The target was a thiol-disulfide oxidoreductase from Chloroflexota.

Target sequence: MSLHLNAPIPSLEGATQWINAEPDLTEIKGKPVLIYFWAVSCQVCHANMSKLQSWREERIPNGLKMISIHCPRMKTDTDIEKVKAAVEKFGIVEPCAVDNMHKIKKAFENEIWPAYFLFDKDGKLKRRTAGNNGIAMLVPLLKDMFD

Starting binder: DDFTEELLEIAQEVAKEFAKEKGLKLSPKNIGLLADMALMLFPEELEGGGPMARRIRRGGRRYVRRNRRRLRRHIRRRVRRTFRRNSRRLLRDL

Modelled complex:
């Protein structure tokens, strides 16, 4: 089962904690939002972090909001010190949920790492992608939204 | 799901064994990348409703442990295919 197109942003409640503060939902209103899932143990996620950095540099000034969801896929992924170290290593400056209880994972109906959920300015799901090419598959849509 | 960690552990073991058997010098990072890429298609198979997918969904981690040998053979075929498709990237020194 997967979250359908035009679905509203699912609940972000139930995070064990937030790194870089909780998102301010008033600041994301009226703006496109990228919400993405990763894990410390996920090497494909790591291999794609430089592409996310490019989007922080290019699209956030144009109004894109980003929310990071660290969602464990192994018991060792629940270690907050490892998560904090990875957040720093990858330059994740946006709000980052620590979803150790999988509450956010369940709300998004996500079972793949990495996964990328792009919501439009009305808070509706425009595109859901995943895996090694998930970021690349969003590039045309981001161009349409901003260019 | 409670079976994801068990499948990942199997995939990491199989990728490591595959590299050793083929005389490949893959870094631990690239062994992890191979395992992750090989396992990415499993969620799609699980959603596709095949017999193995139904058994894994119903039995979870217990089913995976009981059927480890069968799953290892299946995952090894995926690791081989994944390496063939990505060998350039996986052999590149980073």
């Amino acid at each position: 089962m997967s979250l359908h197109l035009n679905a509203p942003i699912p609940s972000l409640e139930g995070a064990t904690q937030w790194i870089n503060a909780e998102p301010d939902l008033t600041e994301i209103k009226g703006k496109p939002v990228l919400i993405y899932f990763w894990a410390v143990s996920c090497q494909v996620c790591h291999a794609n972090m430089s592409k996310l950095q490019s989007w922080r540099e290019e699209r956030i000034p144009n109004g894109l909001k980003m929310i990071s969801i660290h969602c464990p896929r192994m018991k060792t992924d629940t270690d907050i010190e490892k998560v904090k170290a990875a957040v720093e290593k990858f330059g994740i400056v946006e709000p980052c949920a620590v979803d150790n209880m999988h509450k956010i994972k369940k709300a998004f109906e996500n079972e793949i790492w990495p996964a990328y959920f792009l919501f439009d300015k009305d808070g509706k799901l425009k595109r859901r992608t995943a895996g090694n090419n998930g970021i690349a598959m969003l590039v045309p849509l981001l161009k349409d939204m901003f260019d | 799901d409670d079976f994801t960690e068990e499948l990942l552990e199997i995939a990491q073991e199989v990728a490591k064994e595959f590299a050793k058997e083929k005389g490949l010098k893959l870094s631990p990072k690239n062994i992890g990348l191979l395992a992750d890429m090989a396992l990415m298609l499993f969620p799609e198979e699980l959603e596709g409703g095949g017999p193995m997918a139904r058994r894994i969904r119903r039995g979870g981690r217990r089913y995976v442990r009981r059927n480890r040998r069968r799953l290892r053979r299946h995952i090894r075929r995926r690791v081989r295919r994944t390496f063939r498709r990505n060998s350039r990237r996986l052999l590149r020194d980073l």

All structures and binding outcomes here were predicted by computer, and none was measured.

The first mutant changed the binder's Leu33 to Ser, and its predicted affinity fell below that of the starting design. In the binder's second helix, leucine had rested against the target's Gln43 and Val44, which serine hardly reached. A small polar side chain probably left this patch too poorly covered.

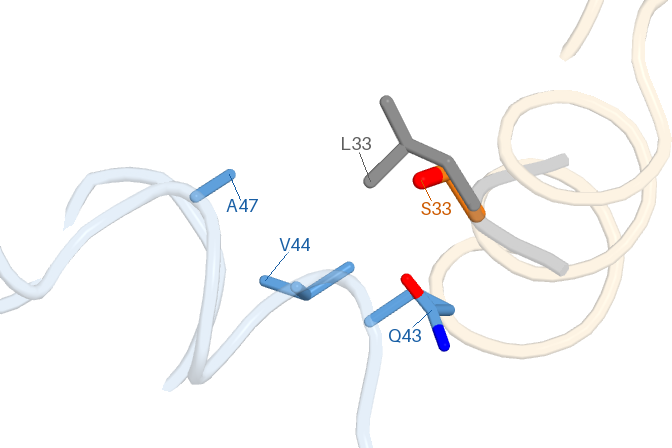
Leu33 to Ser beside the target's Gln43, Val44 and Ala47, with the old side chain in gray, the new one in orange and target residues in blue. Dashes in these pictures mark polar contacts in a single prediction; a bond that most other predictions lack is treated as absent in the text.

Asp36 to Glu left the design a far weaker binder in the prediction. From the second helix, aspartate had hydrogen-bonded to the backbone of the target's Gln43 and Val44, leaned on Val44 and formed a salt bridge with Arg73. The mutant could not be placed reliably on the target. Since the charge was unchanged, the extra methylene likely pushed the carboxylate out of register.

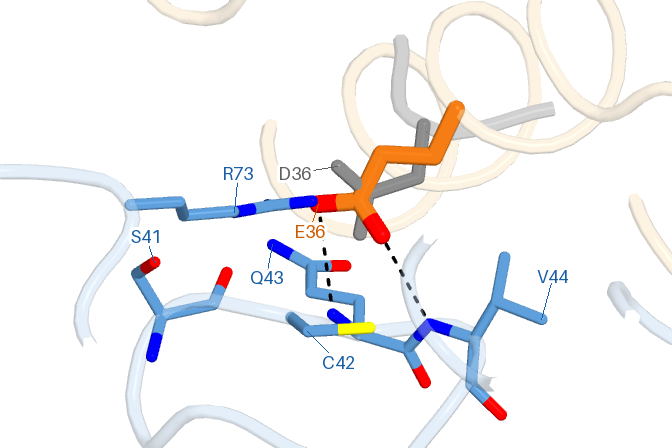
Asp36 to Glu near the target's Gln43, Val44 and Arg73.

As far as modelled binding went, Pro43 to Ile was beneficial. Proline, in the binder's second helix, had only grazed the target's Ile112, whereas isoleucine settled against it. The binder's Arg57 also gained a salt bridge with the target's Glu111. Better hydrophobic contact may have helped, as may removing a proline from a helix. This mutant became the running best.

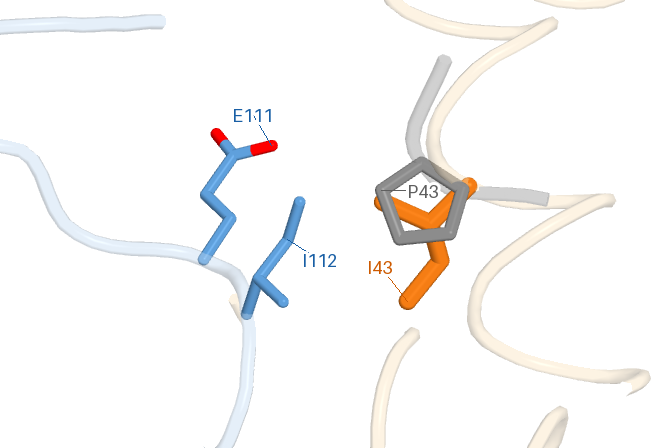
Pro43 to Ile beside the target's Glu111 and Ile112.

With Arg89 changed to Gln, the computed affinity stayed about level with the running best. Both side chains hydrogen-bonded from the binder's fourth helix to the target's Asn132, which suggested that the positive charge was dispensable. Arg89 was retained.

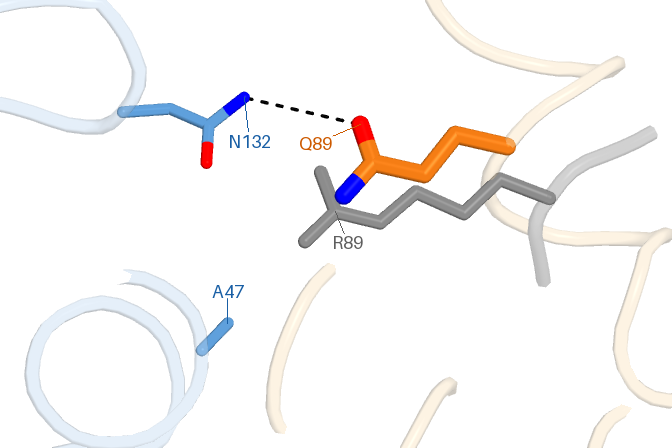
Arg89 to Gln near the target's Ala47 and Asn132.

Leu8 to Glu made for a much weaker predicted binder. Leucine, in the first helix, had lain against the target's Arg73, and with glutamate no dependable binding arrangement emerged. Although an acid might seem a natural partner for arginine, this position apparently needed a nonpolar surface against the long side chain.

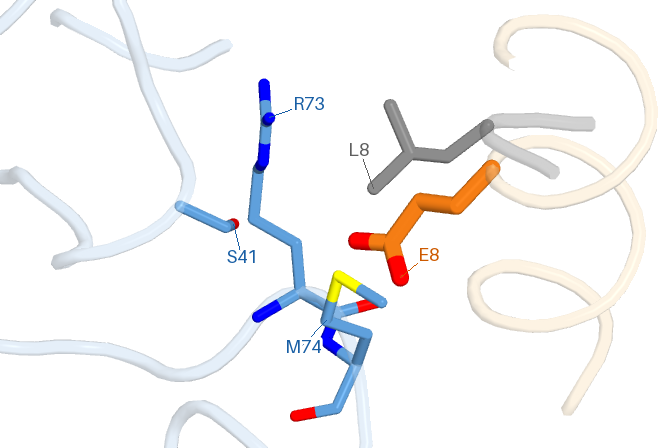
Leu8 to Glu, laid onto the earlier design's pose, with the target's Ser41, Arg73 and Met74.

For predicted binding, Asp36 to Trp was severely detrimental, and the mutant's position on the target was uncertain. An indole could not reproduce the carboxylate's hydrogen bonds to the target backbone at Gln43 and Val44, or its salt bridge with Arg73. Together with the glutamate result, this pointed to a site that wanted both short reach and negative charge.

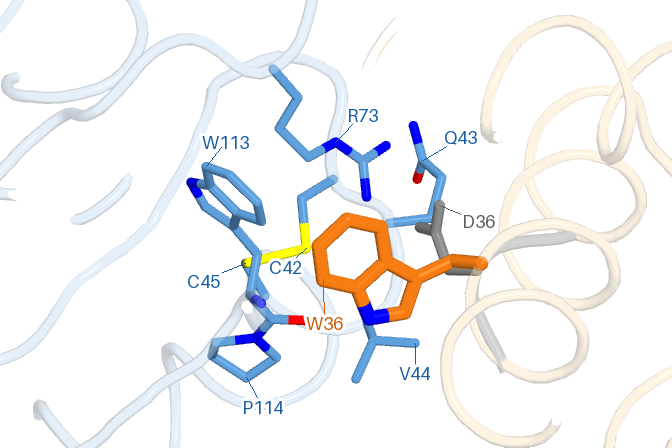
Asp36 to Trp, overlaid on the earlier design's pose, among target residues including Gln43, Val44, Arg73 and Trp113.

Changing Met40 to Tyr neither raised nor lowered the expected affinity appreciably. Methionine, in the second helix, had contacted the target's Ile112 and Gly131, and tyrosine did the same while extending to Ala130. There was evidently room for a ring, but the wider contact brought no clear benefit, and the mutation was not kept.

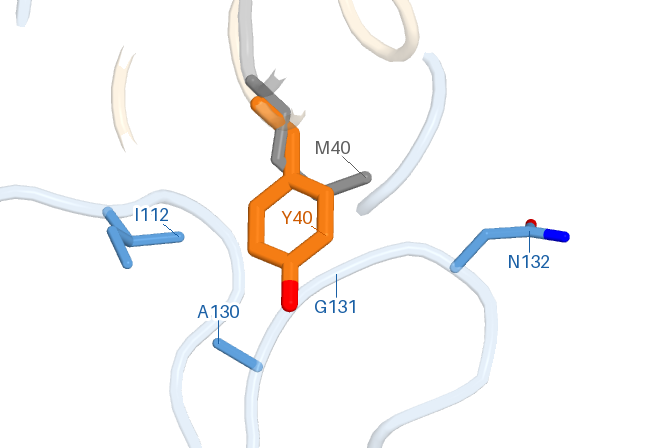
Met40 to Tyr beside the target's Ile112, Ala130, Gly131 and Asn132.

Lys29 to Arg left a binder that was predicted to be about equally good. Either side chain merely brushed the target's Gln43 from the second helix, so exchanging one long cation for another at the rim probably mattered little. The running best was unchanged.

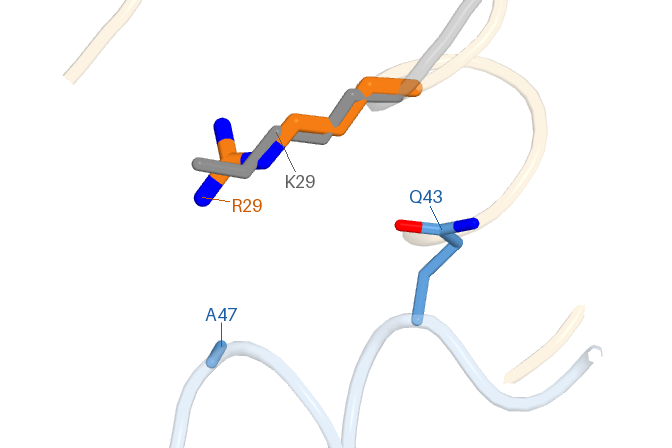
Lys29 to Arg near the target's Gln43 and Ala47.

In terms of computed binding, Glu5 to Asp was detrimental. From the first helix, glutamate had rested on the target's Met74 and hydrogen-bonded to the backbone of Lys75. Aspartate lost that bond and only skimmed Arg73 and Met74. It carried the same charge but seemed too short to span the gap.

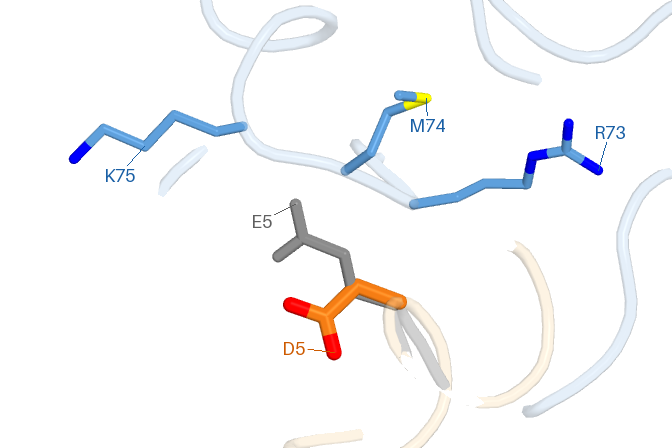
Glu5 to Asp beside the target's Arg73, Met74 and Lys75.

When Arg57 was changed to Glu, the modelled affinity dropped relative to the running best. The salt bridge from the binder's third helix to the target's Glu111 disappeared, and the new side chain touched the target's Met1 instead. That contact apparently could not make up for replacing an attractive charge pair with like charges.

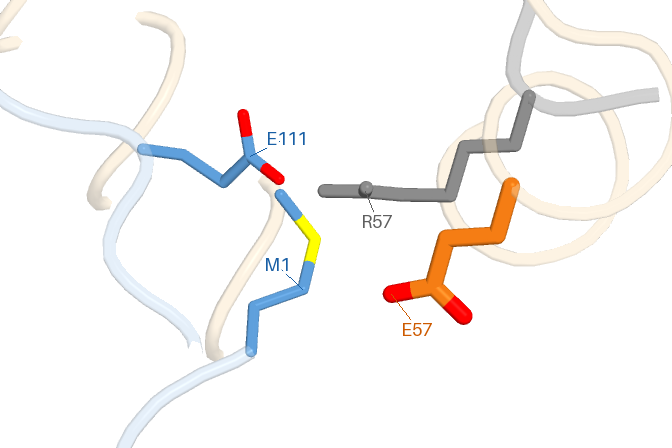
Arg57 to Glu with the target's Met1 and Glu111.

Leu8 to Asp left the design a far poorer binder by prediction. Leucine's contact with the target's Arg73 gave way to a complex that could not be modelled with confidence. Both the longer and the shorter acid had now failed here, which implicated the charge or the loss of hydrophobic surface more than length.

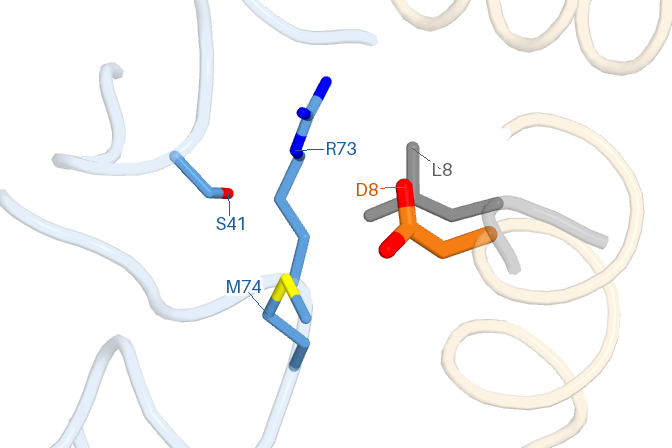
Leu8 to Asp, superimposed on the earlier design's pose, with the target's Ser41, Arg73 and Met74.

Where predicted binding was concerned, Gly32 to Ser was unfavorable. Glycine, in the second helix, had made only slight contact with the target's Gln43, while serine pressed against it. The added contact did not explain the loss, though even a small side chain may have crowded this close approach.

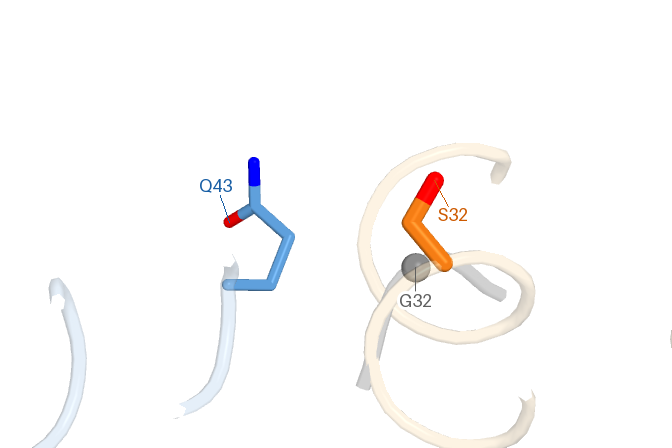
Gly32 to Ser beside the target's Gln43.

With Glu5 changed to Lys, the expected affinity fell sharply, and no trustworthy pose was obtained. Glutamate had lain along the target's Met74 and bonded to the backbone of Lys75. Lysine had ample length, but its ammonium group could not accept a hydrogen bond and may have been repelled by the target's Arg73 and Lys75. With the aspartate result, this suggested that reach and charge both mattered.

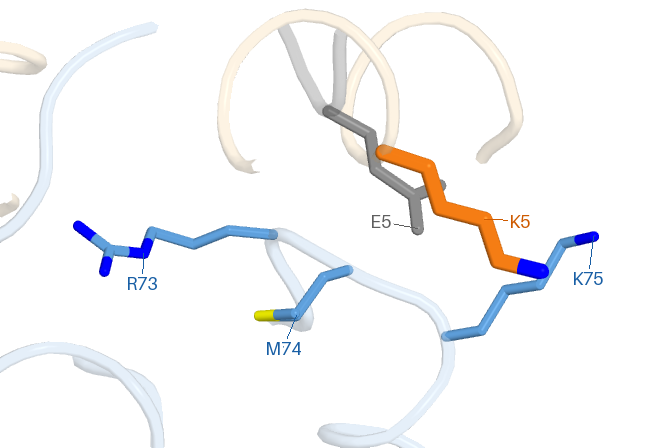
Glu5 to Lys, laid onto the earlier design's pose, with the target's Arg73, Met74 and Lys75.

Asp36 to Glu, this time in the running best carrying Ile43, again gave a far weaker predicted binder with no reliable placement. The added contact with the target's Ile112 evidently could not compensate for disturbing aspartate's bonds to Gln43, Val44 and Arg73.

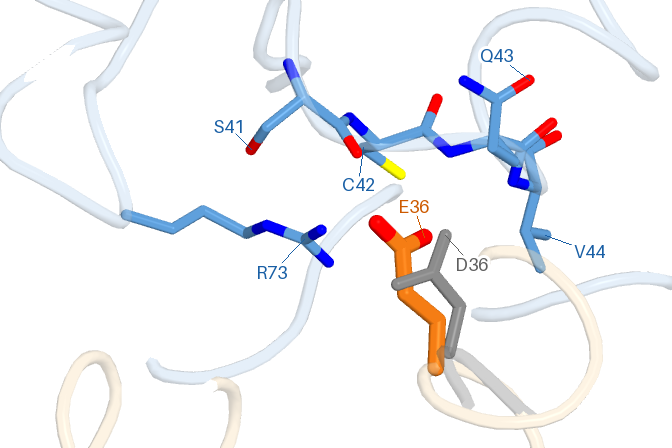
Asp36 to Glu, overlaid on the earlier design's pose, near the target's Gln43, Val44 and Arg73.

As for modelled binding, Leu33 to Met was beneficial. Methionine preserved leucine's contacts with the target's Gln43 and Val44 and also reached Ala47. Elsewhere, the binder's Glu44 came to rest against the target's Ile112. A longer, flexible, nonpolar side chain plausibly covered more of the target helix, consistent with the loss seen with serine. This mutant became the running best.

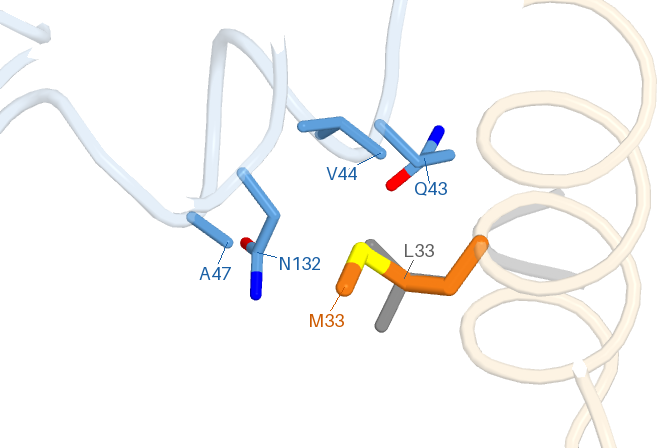
Leu33 to Met beside the target's Gln43, Val44, Ala47 and Asn132.

Changing Met40 to Ala raised the predicted affinity above the running best. Alanine scarcely met the target's Ile112 and Gly131, where methionine had made full contact, and the binder's Glu5 lost its hydrogen bond to the backbone of the target's Lys75. These losses did not account for the gain. A small residue may have let the helix settle differently, although the neutral tyrosine result argued against simple overcrowding. The mutation was kept.

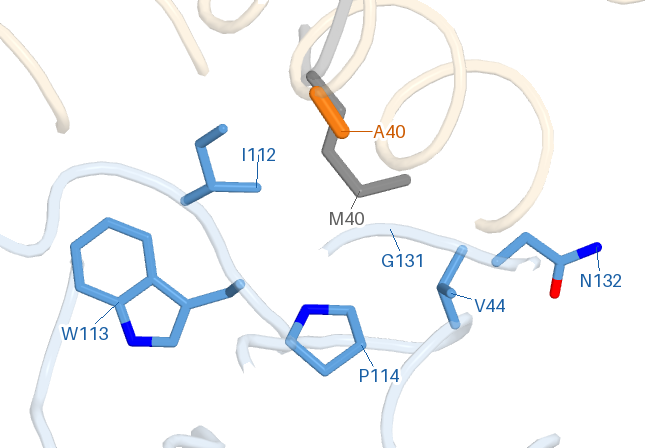
Met40 to Ala among target residues including Val44, Ile112, Gly131 and Asn132.

The best design overall combined Pro43 to Ile, Leu33 to Met and Met40 to Ala. It was predicted to bind far better than the starting design, with a confidently modelled interface.

Final binder: DDFTEELLEIAQEVAKEFAKEKGLKLSPKNIGMLADMALALFIEELEGGGPMARRIRRGGRRYVRRNRRRLRRHIRRRVRRTFRRNSRRLLRDL

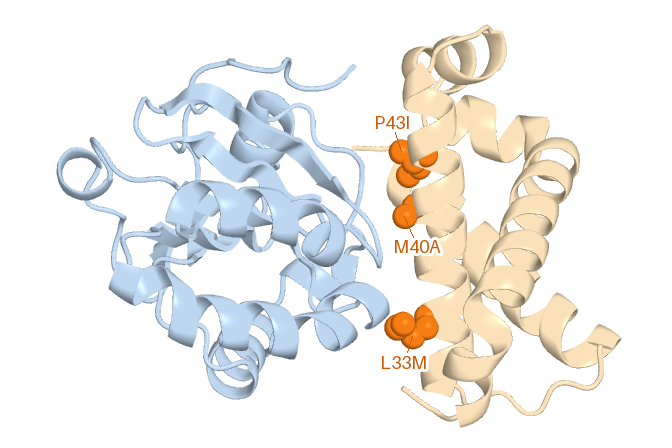
The whole final complex, with the target in pale blue, the binder in pale orange and the side chains that differ from the start as orange spheres.

Against this target, the predictions favored a short acid, Asp36, on the binder to engage the backbone of the target's Gln43 and Val44 and the charge of Arg73. They favored nonpolar side chains around it: Leu8 against the target's Arg73, Met33 along its Gln43, Val44 and Ala47, and Ile43 against its Glu111 and Ile112. The binder's Glu5 was preferred beside the target's Met74, even though its hydrogen bond was absent from the final model, and a positive Arg57 was preferred opposite the target's Glu111. Binder positions 32 and 40 did best with glycine and alanine, while 29 and 89 tolerated the polar swaps tried. The final model also paired the binder's Asp1 and Glu47 with the target's Lys105 and Arg128, but these were never varied.

The predictions most strongly disfavored a longer or bulkier residue at binder position 36, an acid at 8 and lysine at 5. They also argued against aspartate at 5, serine at 32 or 33, and glutamate at 57.